Designing a minibinder against a Prevotellaceae lumazine-binding protein

The binder covers a largely nonpolar helical surface on its target, a lumazine-binding protein from Prevotellaceae. Beside this surface lie a strand that offers backbone hydrogen bonds and a loop that carries charged side chains. Every structure and binding outcome here is computed, and none has been measured.

Target sequence: MKKFLFFMILSIGLVFASCKKETPDPGYFAGIAAKGYYDLLLEGKYNDFVAGYNQPNRIPKGYHEQLLLNARMFMEQQQEEHKGLAGIHVLHAKADTARHVADVFLQMVYGDSTKEQVVVPMVLVHGDWKMR

Starting sequence of the 64-residue binder: SIAEEALKFFEENGIFPGKIEKVEEDEDGLIIYYYDEDGKLKELNLPYELYKEMKKVLEKLKKQ

This is the structural model for those sequences.
Amino acid sequence: MKKFLFFMILSIGLVFASCKKETPDPGYFAGIAAKGYYDLLLEGKYNDFVAGYNQPNRIPKGYHEQLLLNARMFMEQQQEEHKGLAGIHVLHAKADTARHVADVFLQMVYGDSTKEQVVVPMVLVHGDWKMR
Amino acid sequence: SIAEEALKFFEENGIFPGKIEKVEEDEDGLIIYYYDEDGKLKELNLPYELYKEMKKVLEKLKKQ
């Protein structure tokens, strides 16, 4: 807070009318994690992507196989419709710290240069943000 | 040099939707100036402790 005030004093007319707080939004770490999981998906690391979901310690073999198939089908669809997934960026996140959840807004950039906003629900489990 | 490292880190990982204008240091951390998806200049004030934790999150995921 104190360093924020010094910085603001140097800015004539408060250039940033909607002044940010000095610390990041609590959901920003959920945003970093969600992007990291989707980077794994972009790289074709489907098992690692699926492991990013909040799940029991043990997953029935058929269920895990279904999650992997869904991830492949998603990527196949993006390849067909948009020439694949080219990049993933964090737009913002809305955290509910009391409930230990967040909604992360990612920008998907496709191979055809189109962009899509995707909302990724997240939950904080034992200090790690997981997809839900 | 931490500012230079941070600039590389954020650019290499494609964190922000737009270009990073610059990264500055103050006494306790970093100030990241970047363009959002609408082309508006934003700033993120990132204490060194939080920057270190962000790096750990992405590094942990890359090792999986």
């Amino acid at each position: 807070m104190k360093k924020f005030l010094f910085f603001m004093i140097l800015s004539i007319g408060l250039v940033f009318a909607s002044c940010k707080k000095e610390t990041p939004d609590p959901g920003y770490f959920a945003g970093i994690a969600a992007k990291g999981y989707y980077d794994l998906l972009l790289e074709g690391k489907y098992n690692d992507f699926v492991a990013g979901y909040n799940q029991p310690n043990r997953i029935p073999k058929g269920y895990h196989e279904q999650l992997l198939l869904n991830a492949r089908m998603f990527m196949e669809q993006q390849q067909e419709e948009h020439k694949g997934l080219a990049g993933i960026h964090v737009l913002h996140a809305k955290a509910d710290t009391a409930r230990h959840v967040a909604d992360v807004f990612l920008q998907m950039v496709y191979g055809d240069s189109t962009k899509e906003q995707v909302v990724v629900p997240m939950v904080l489990v034992h200090g790690d943000w997981k997809m839900r | 040099s931490i500012a230079e490292e941070a600039l590389k880190f954020f650019e290499e990982n494609g964190i922000f939707p737009g270009k990073i204008e610059k990264v500055e240091e103050d006494e306790d951390g970093l100030i990241i100036y970047y363009y959002d998806e609408d082309g508006k200049l934003k700033e993120l004030n990132l204490p060194y402790e939080l920057y270190k934790e962000m790096k750990k999150v992405l590094e942990k995921l890359k090792k999986q």

In the starting model, the binder's second helix lies across target Tyr28, Phe29, Ile32, Ala33, Gly36 and Tyr37. The binder loop from Gly14 to Pro17 meets the target strand at His89, Val90 and Leu91, while the binder's third strand runs past target Glu22 and Pro24. Each mutant is made from, and compared with, the best design so far, called the parent sequence. All replacements are in the binder.

1. How would you describe the impact on binding of Phe16 to Ser, Glu37 to Gln and Glu53 to Lys? Prediction: negative, most likely. In the parent sequence, the Phe16 backbone hydrogen-bonds to target His89, Glu37 rests against target Leu91, and Glu53 lies on target Phe29. The mutant cannot be placed reliably on the target, so its contacts are unknown. Losing an aromatic ring in the loop or reversing a charge on the second helix could matter, but neither is tested alone. The parent sequence stays.

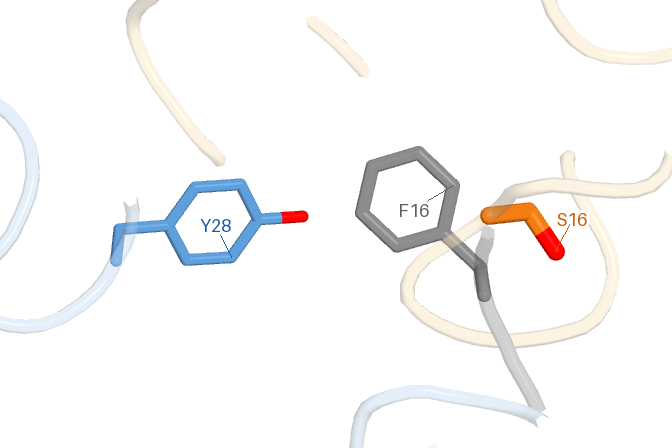
Phe16 to Ser near target Tyr28, overlaid on the parent pose, with the old side chain gray, the new one orange and the target blue. These views use one predicted model apiece and draw its polar contacts as dashes; the text goes by what most predictions agree on, which may be fewer bonds.

2. Would Ala3 to Lys help or hurt the interaction? Prediction: help, and by a lot. Neither residue makes a steady target contact from this position in the first helix. Elsewhere, binder Pro17 gains contact with target His89, but the contacts do not explain so large a gain. Lys3 is carried forward.

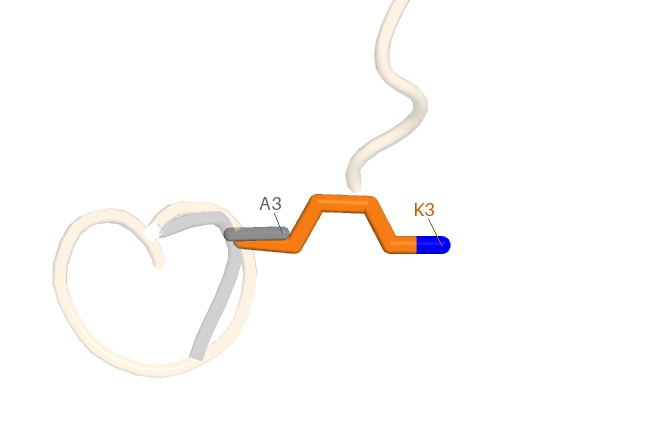
Ala3 to Lys, with no target residue near enough to draw.

3. Is Glu53 to Asp harmful or helpful to the complex? Prediction: very harmful. Glu53, in the second helix, leans on target Phe29, whereas the mutant has no dependable binding pose. Both residues are negative, so the cause may be aspartate's shorter reach toward the ring or its weaker tendency to form a helix. Glu53 stays.

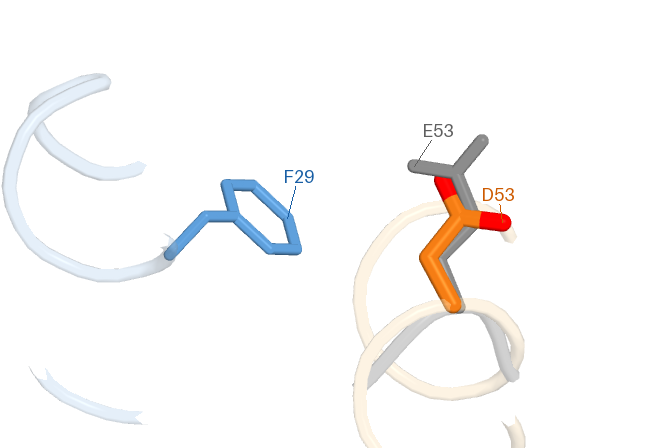
Glu53 to Asp beside target Phe29, overlaid on the parent pose.

4. Which binds more tightly, the Gln64 to Arg mutant or the parent sequence? Prediction: neither; they look equivalent. The binder's last residue touches target Asp48 in both. Arginine might suit that acidic neighbour, but it also comes near the positive charge of target Lys130, and the effects may cancel. Gln64 is retained.

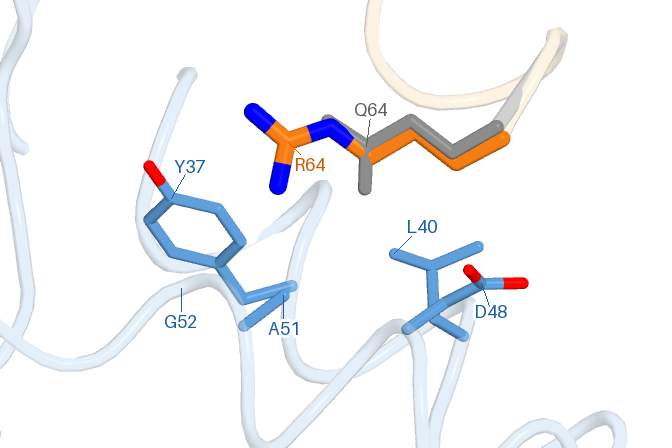
Gln64 to Arg with target Tyr37, Leu40, Asp48, Ala51 and Gly52.

5. How does the Gly14 to Leu mutant fare against the parent sequence? Prediction: it fares far worse. The Gly14 backbone hydrogen-bonds to target His89, and with leucine no convincing arrangement of the complex emerges. A bulky nonpolar side chain may be hard to accommodate where this loop meets the target strand. Gly14 stays.

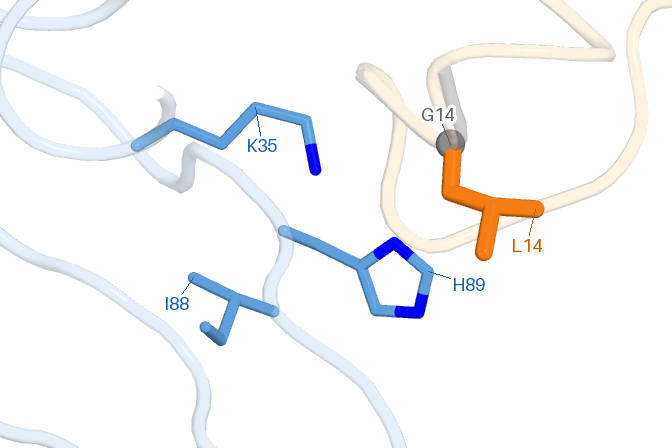
Gly14 to Leu with target Lys35, Ile88 and His89.

6. Before Val57 to Ile goes on the order sheet, does it hurt binding? Prediction: no, it helps. Valine in the second helix contacts target Ile32 and Ala33, and isoleucine keeps both while also reaching target Phe29. Its extra carbon probably fills this nonpolar patch more completely. Ile57 joins the parent sequence.

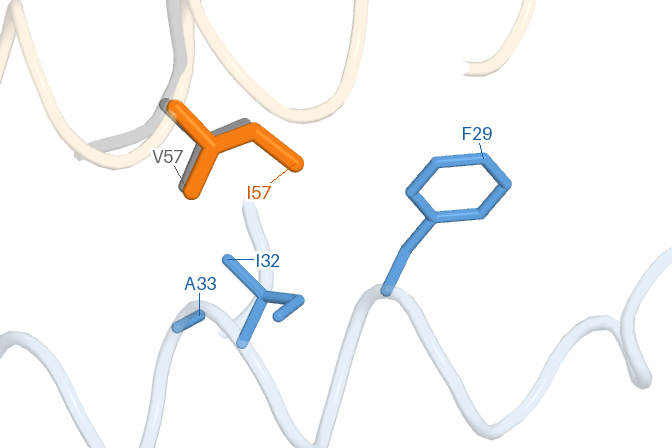
Val57 to Ile with target Phe29, Ile32 and Ala33.

7. What is the impact of Ile57 to Gly on binding? Prediction: strongly negative, most likely. The contacts with target Phe29, Ile32 and Ala33 disappear, and the binder adopts a different pose in which Gly57 only grazes target Met73. Glycine removes the nonpolar side chain and can also loosen a helix, so both effects may contribute. Ile57 stays.

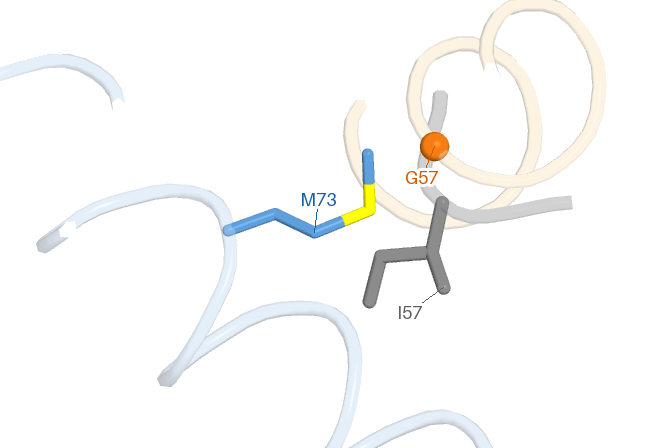
Ile57 to Gly near target Met73, with the parent binder overlaid on the mutant's pose.

8. Would Leu44 to Phe, Asn45 to Pro and Leu46 to Lys together help or hurt? Prediction: hurt, severely. In the third strand, position 44 keeps target Tyr28 but loses target Pro24. Positions 45 and 46, previously in faint contact, now both meet that proline, and Pro45 also reaches target Tyr28. The pose shifts, however, and binder Ile15 loses target Ile32 and Lys35 along with its backbone hydrogen bond to target Val90. Proline may distort the strand, though its effect is not isolated. None of these replacements is kept.

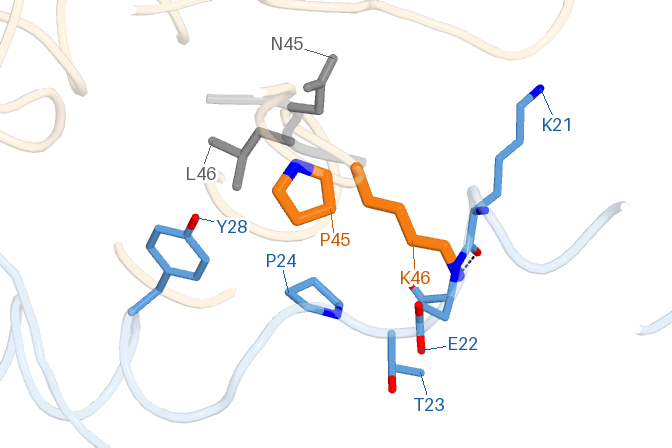
Asn45 to Pro and Leu46 to Lys with target Lys21 through Pro24 and Tyr28.

9. Is Leu46 to Phe harmful or helpful? Prediction: neither; roughly neutral. Leucine in the third strand only brushes target Pro24, while the larger ring lies against both Pro24 and Tyr28. Binder Asn45 gains a backbone hydrogen bond with target Glu22, but binder Met54 loses target Tyr28, suggesting an even trade. Leu46 is retained.

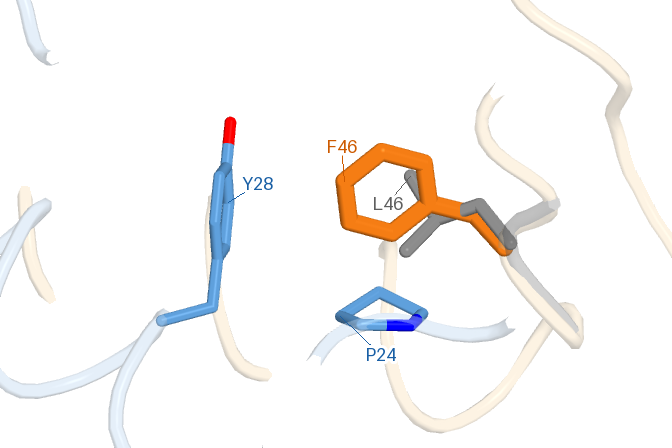
Leu46 to Phe with target Pro24 and Tyr28.

10. Compare the mutant carrying Gly14 to Asp, Leu50 to Glu and Met54 to Phe with the parent sequence: which binds more tightly? Prediction: neither; they look alike. Asp14 hydrogen-bonds to target His89 and, through its backbone, to target Lys35, while binder Phe16 loses its bond to that histidine. On the second helix, position 50 keeps target Phe29 but gives up target Thr23 and Pro24, and position 54 adds target Phe29 to its contacts with Tyr28 and Ile32. Glycine therefore seems replaceable at position 14, at least in this combination. The parent sequence is unchanged.

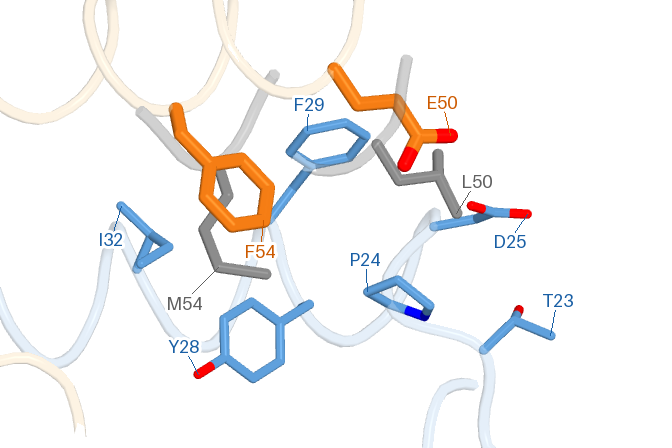
Met54 to Phe and Leu50 to Glu with target Thr23, Pro24, Asp25, Tyr28, Phe29 and Ile32.

11. How does the Leu61 to Asn mutant compare with the parent sequence? Prediction: it fares worse. Leucine, late in the second helix, covers target Gly36 and Tyr37. Asparagine keeps the glycine but exchanges the tyrosine for target Leu40. A polar amide is probably a poorer match for this nonpolar surface, and the replacement is not kept.

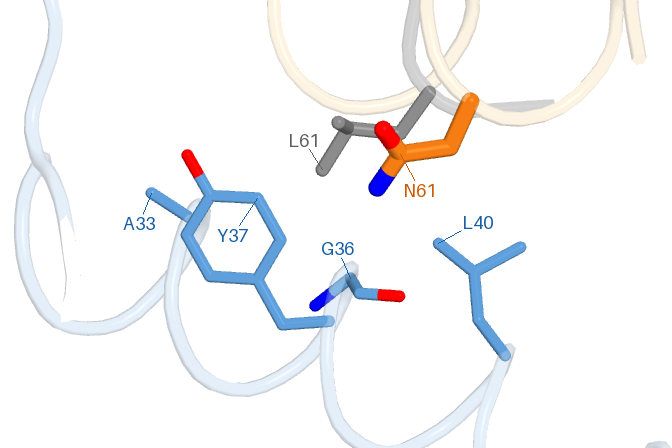
Leu61 to Asn with target Ala33, Gly36, Tyr37 and Leu40.

12. Before Pro17 to Ala, Glu37 to Asp and Leu58 to Ser are ordered together, do they hurt binding? Prediction: yes, binding suffers greatly. Loop position 17 keeps target His89 but loses target Leu91, which position 37 still touches. In the second helix, Leu58 sits against target Ile32, whereas serine hardly reaches it. New contacts from binder Leu61 to target Ala33 and binder Gln64 to target Leu40 do not compensate. A looser loop or lost nonpolar burial could be responsible. The parent sequence stays.

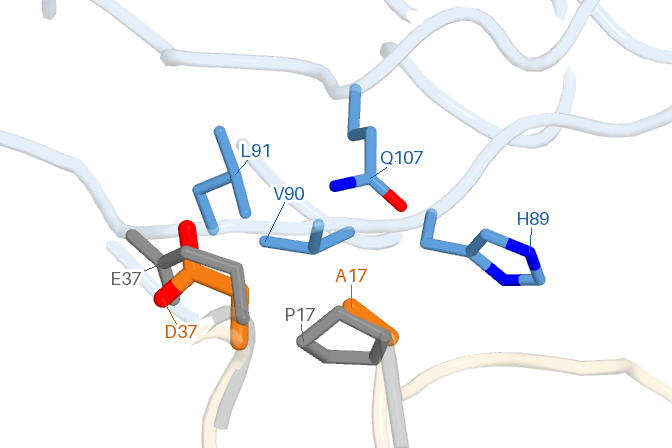
Pro17 to Ala and Glu37 to Asp with target His89, Val90, Leu91 and Gln107.

13. How would you describe the impact of Phe16 to Tyr, Asn45 to Asp and Leu61 to Ile? Prediction: positive, most likely. Tyr16 keeps the backbone bond to target His89 and adds a hydrogen bond to target Tyr28. Where Asn45 only skims the target loop, Asp45 contacts target Lys21 and Thr23 and pairs backbones with Glu22, perhaps helped by the lysine's opposite charge. Ile61 covers target Ala33 as well as Gly36 and Tyr37. Elsewhere, binder Lys62 gains a salt bridge to target Asp39 and binder Gly14 a backbone bond to target Lys35, while binder Pro17 loses target Leu91 and binder Ile57 loses target Ile32. No single replacement can take the credit, and all three are carried forward.

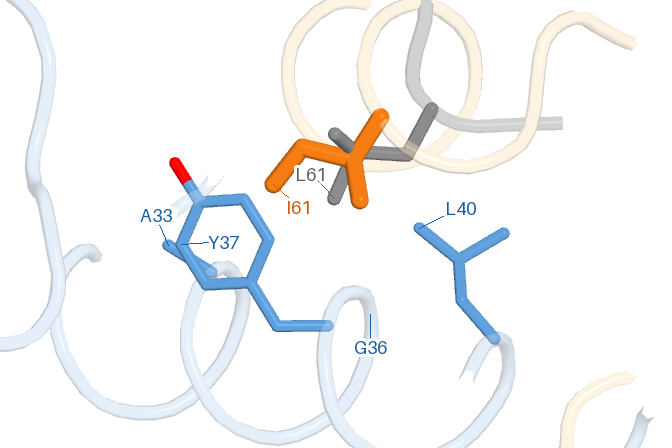
Leu61 to Ile with target Ala33, Gly36, Tyr37 and Leu40.

14. Would Ile61 to Lys help or hurt the interaction? Prediction: hurt, badly. Isoleucine fits against target Ala33, Gly36 and Tyr37, but the lysine mutant yields no trustworthy pose. The likely difficulty is burying a charged group on a nonpolar patch. Ile61 stays.

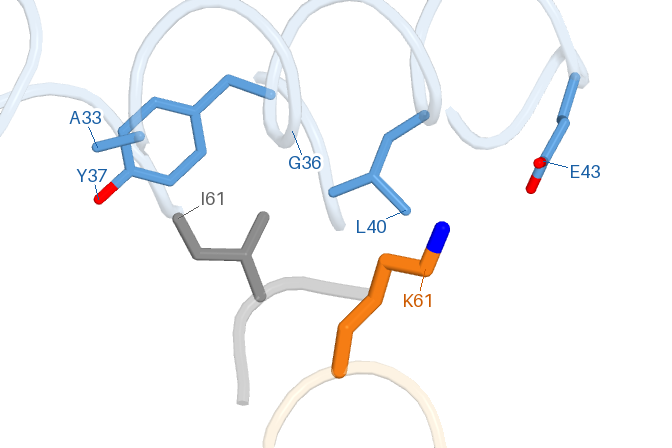
Ile61 to Lys, overlaid on the parent pose, with target Ala33, Gly36, Tyr37, Leu40 and Glu43.

15. Is Ile61 to Arg harmful or helpful to the complex? Prediction: very harmful. Arginine touches target Gly36 and Leu40 but leaves Ala33 and Tyr37, and the salt bridge from binder Lys62 to target Asp39 is lost. Binder Ile57 regains target Ile32 without rescuing the mutant. Together with asparagine and lysine, this suggests that position 61 needs a nonpolar side chain. Ile61 is retained.

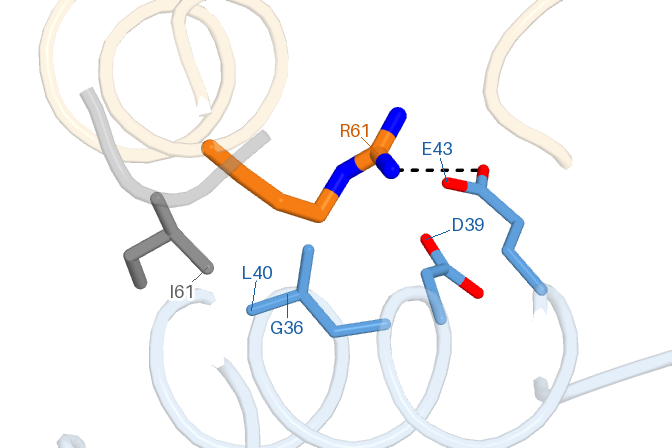
Ile61 to Arg with target Gly36, Asp39, Leu40 and Glu43, the parent binder overlaid on the mutant's pose.

16. Which binds more tightly, the parent sequence or the mutant with Asp45 to Asn, Leu50 to Arg and Ile57 to Val? Prediction: neither; they look equivalent. Position 45 keeps only target Lys21, position 50 keeps target Phe29 but loses Pro24, and position 57 keeps target Ala33 but loses Phe29. These thinner contacts do not explain the level result, and isoleucine's earlier advantage over valine may depend on its surroundings. The parent sequence is unchanged.

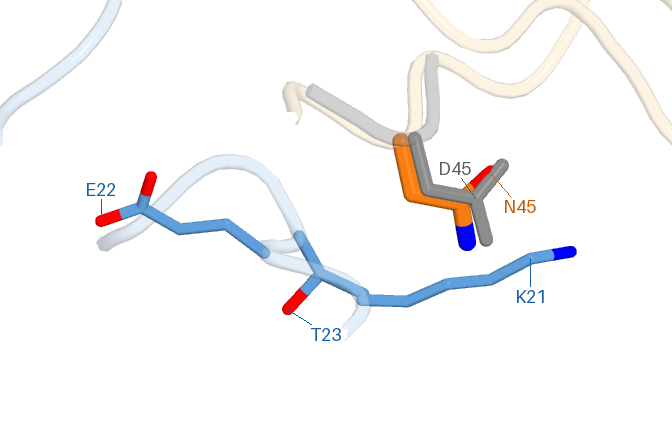
Asp45 to Asn with target Lys21, Glu22 and Thr23.

17. How does the mutant with Gly14 to Ala, Pro17 to Ser and Leu44 to Tyr fare against the parent sequence? Prediction: it fares much worse. Position 14 loses its backbone bonds to target Lys35 and His89, position 17 leaves that histidine, and position 44 keeps target Tyr28 but not Pro24. Binder Phe9 gains target Ile32, yet binder Ile15 comes off target Ile32 and Lys35, and binder Asn13 loses its backbone bond to the lysine. The pattern suggests a dislodged loop, without singling out one replacement. None is kept.

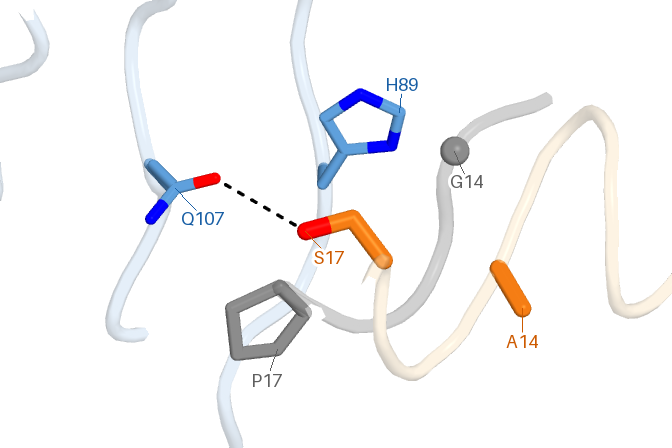
Gly14 to Ala and Pro17 to Ser with target His89 and Gln107, the parent binder overlaid on the mutant's pose.

18. Before Glu37 to Lys, Glu43 to Ile and Ile57 to Thr go on the order sheet, do they hurt binding? Prediction: yes, and by a wide margin. Position 37 loses target Leu91, and position 57 trades target Phe29 for Ile32 while keeping Ala33. In the third strand, Ile43 improves on glutamate's glancing contacts, meeting target Cys19 and Lys21 and pairing backbones with Glu22. However, binder Asn13 and Gly14 lose their backbone bonds to the target. Threonine's hydroxyl may suit the nonpolar patch poorly, but the other replacements could also contribute. The parent sequence stays.

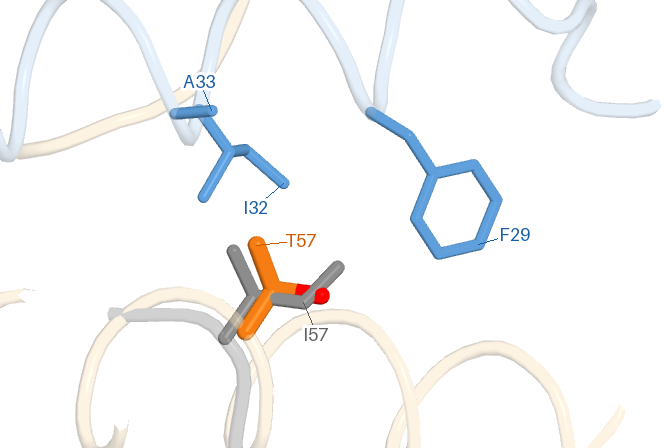
Ile57 to Thr with target Phe29, Ile32 and Ala33.

19. What is the impact of Leu50 to Glu on binding? Prediction: negligible, most likely. Both residues contact target Pro24 and Phe29, and binder Ile57 regains target Ile32. Glutamate's carbon stem may supply the contact while its charge stays in water. Leu50 is retained.

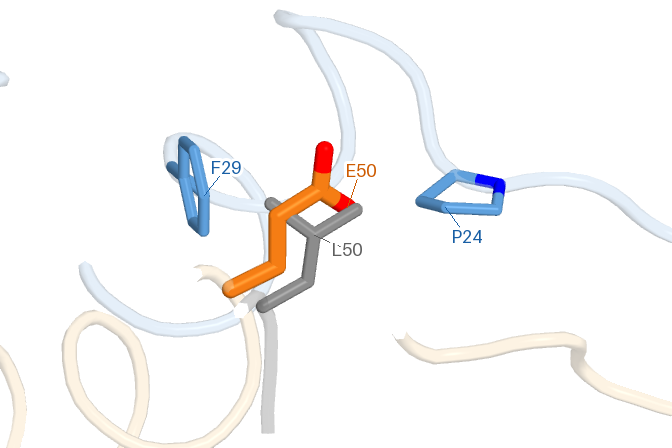
Leu50 to Glu with target Pro24 and Phe29.

The best design overall is mutant 13, which carries Ala3 to Lys, Phe16 to Tyr, Asn45 to Asp, Val57 to Ile and Leu61 to Ile. It is predicted to bind far better than the starting design, and its interface is modelled with confidence.

Final sequence: SIKEEALKFFEENGIYPGKIEKVEEDEDGLIIYYYDEDGKLKELDLPYELYKEMKKILEKIKKQ

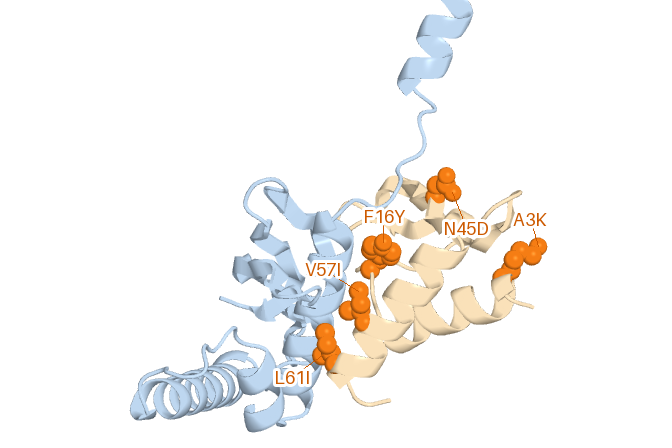
The whole final complex, with the target pale blue, the binder pale orange and the side chains that differ from the start as orange spheres.

What does this target want from a binder? The predictions favor nonpolar side chains on the second helix, with Met54, Ile57, Leu58 and Ile61 covering the target from Tyr28 to Tyr37. Binder Glu53 lies on target Phe29, and binder Lys60 and Lys62 form salt bridges with target Asp128 and Asp39, respectively. Binder positions 46, 50 and 64 appear more forgiving.

The predictions also favor a binder loop that holds its backbone bonds to target Lys35, His89 and Val90, with Ile15 seated on target Ile32. Binder Tyr16, which hydrogen-bonds to target Tyr28, and Asp45, which lies along the target loop, are favored as a set with Ile61. Binder Lys3 is favored for reasons the contacts leave unclear.

The models argue against polar or charged side chains at binder position 61, glycine at 57, aspartate at 53 and leucine at 14. They also disfavor combinations that pull Ile15 and its loop off the target, even when new contacts form elsewhere.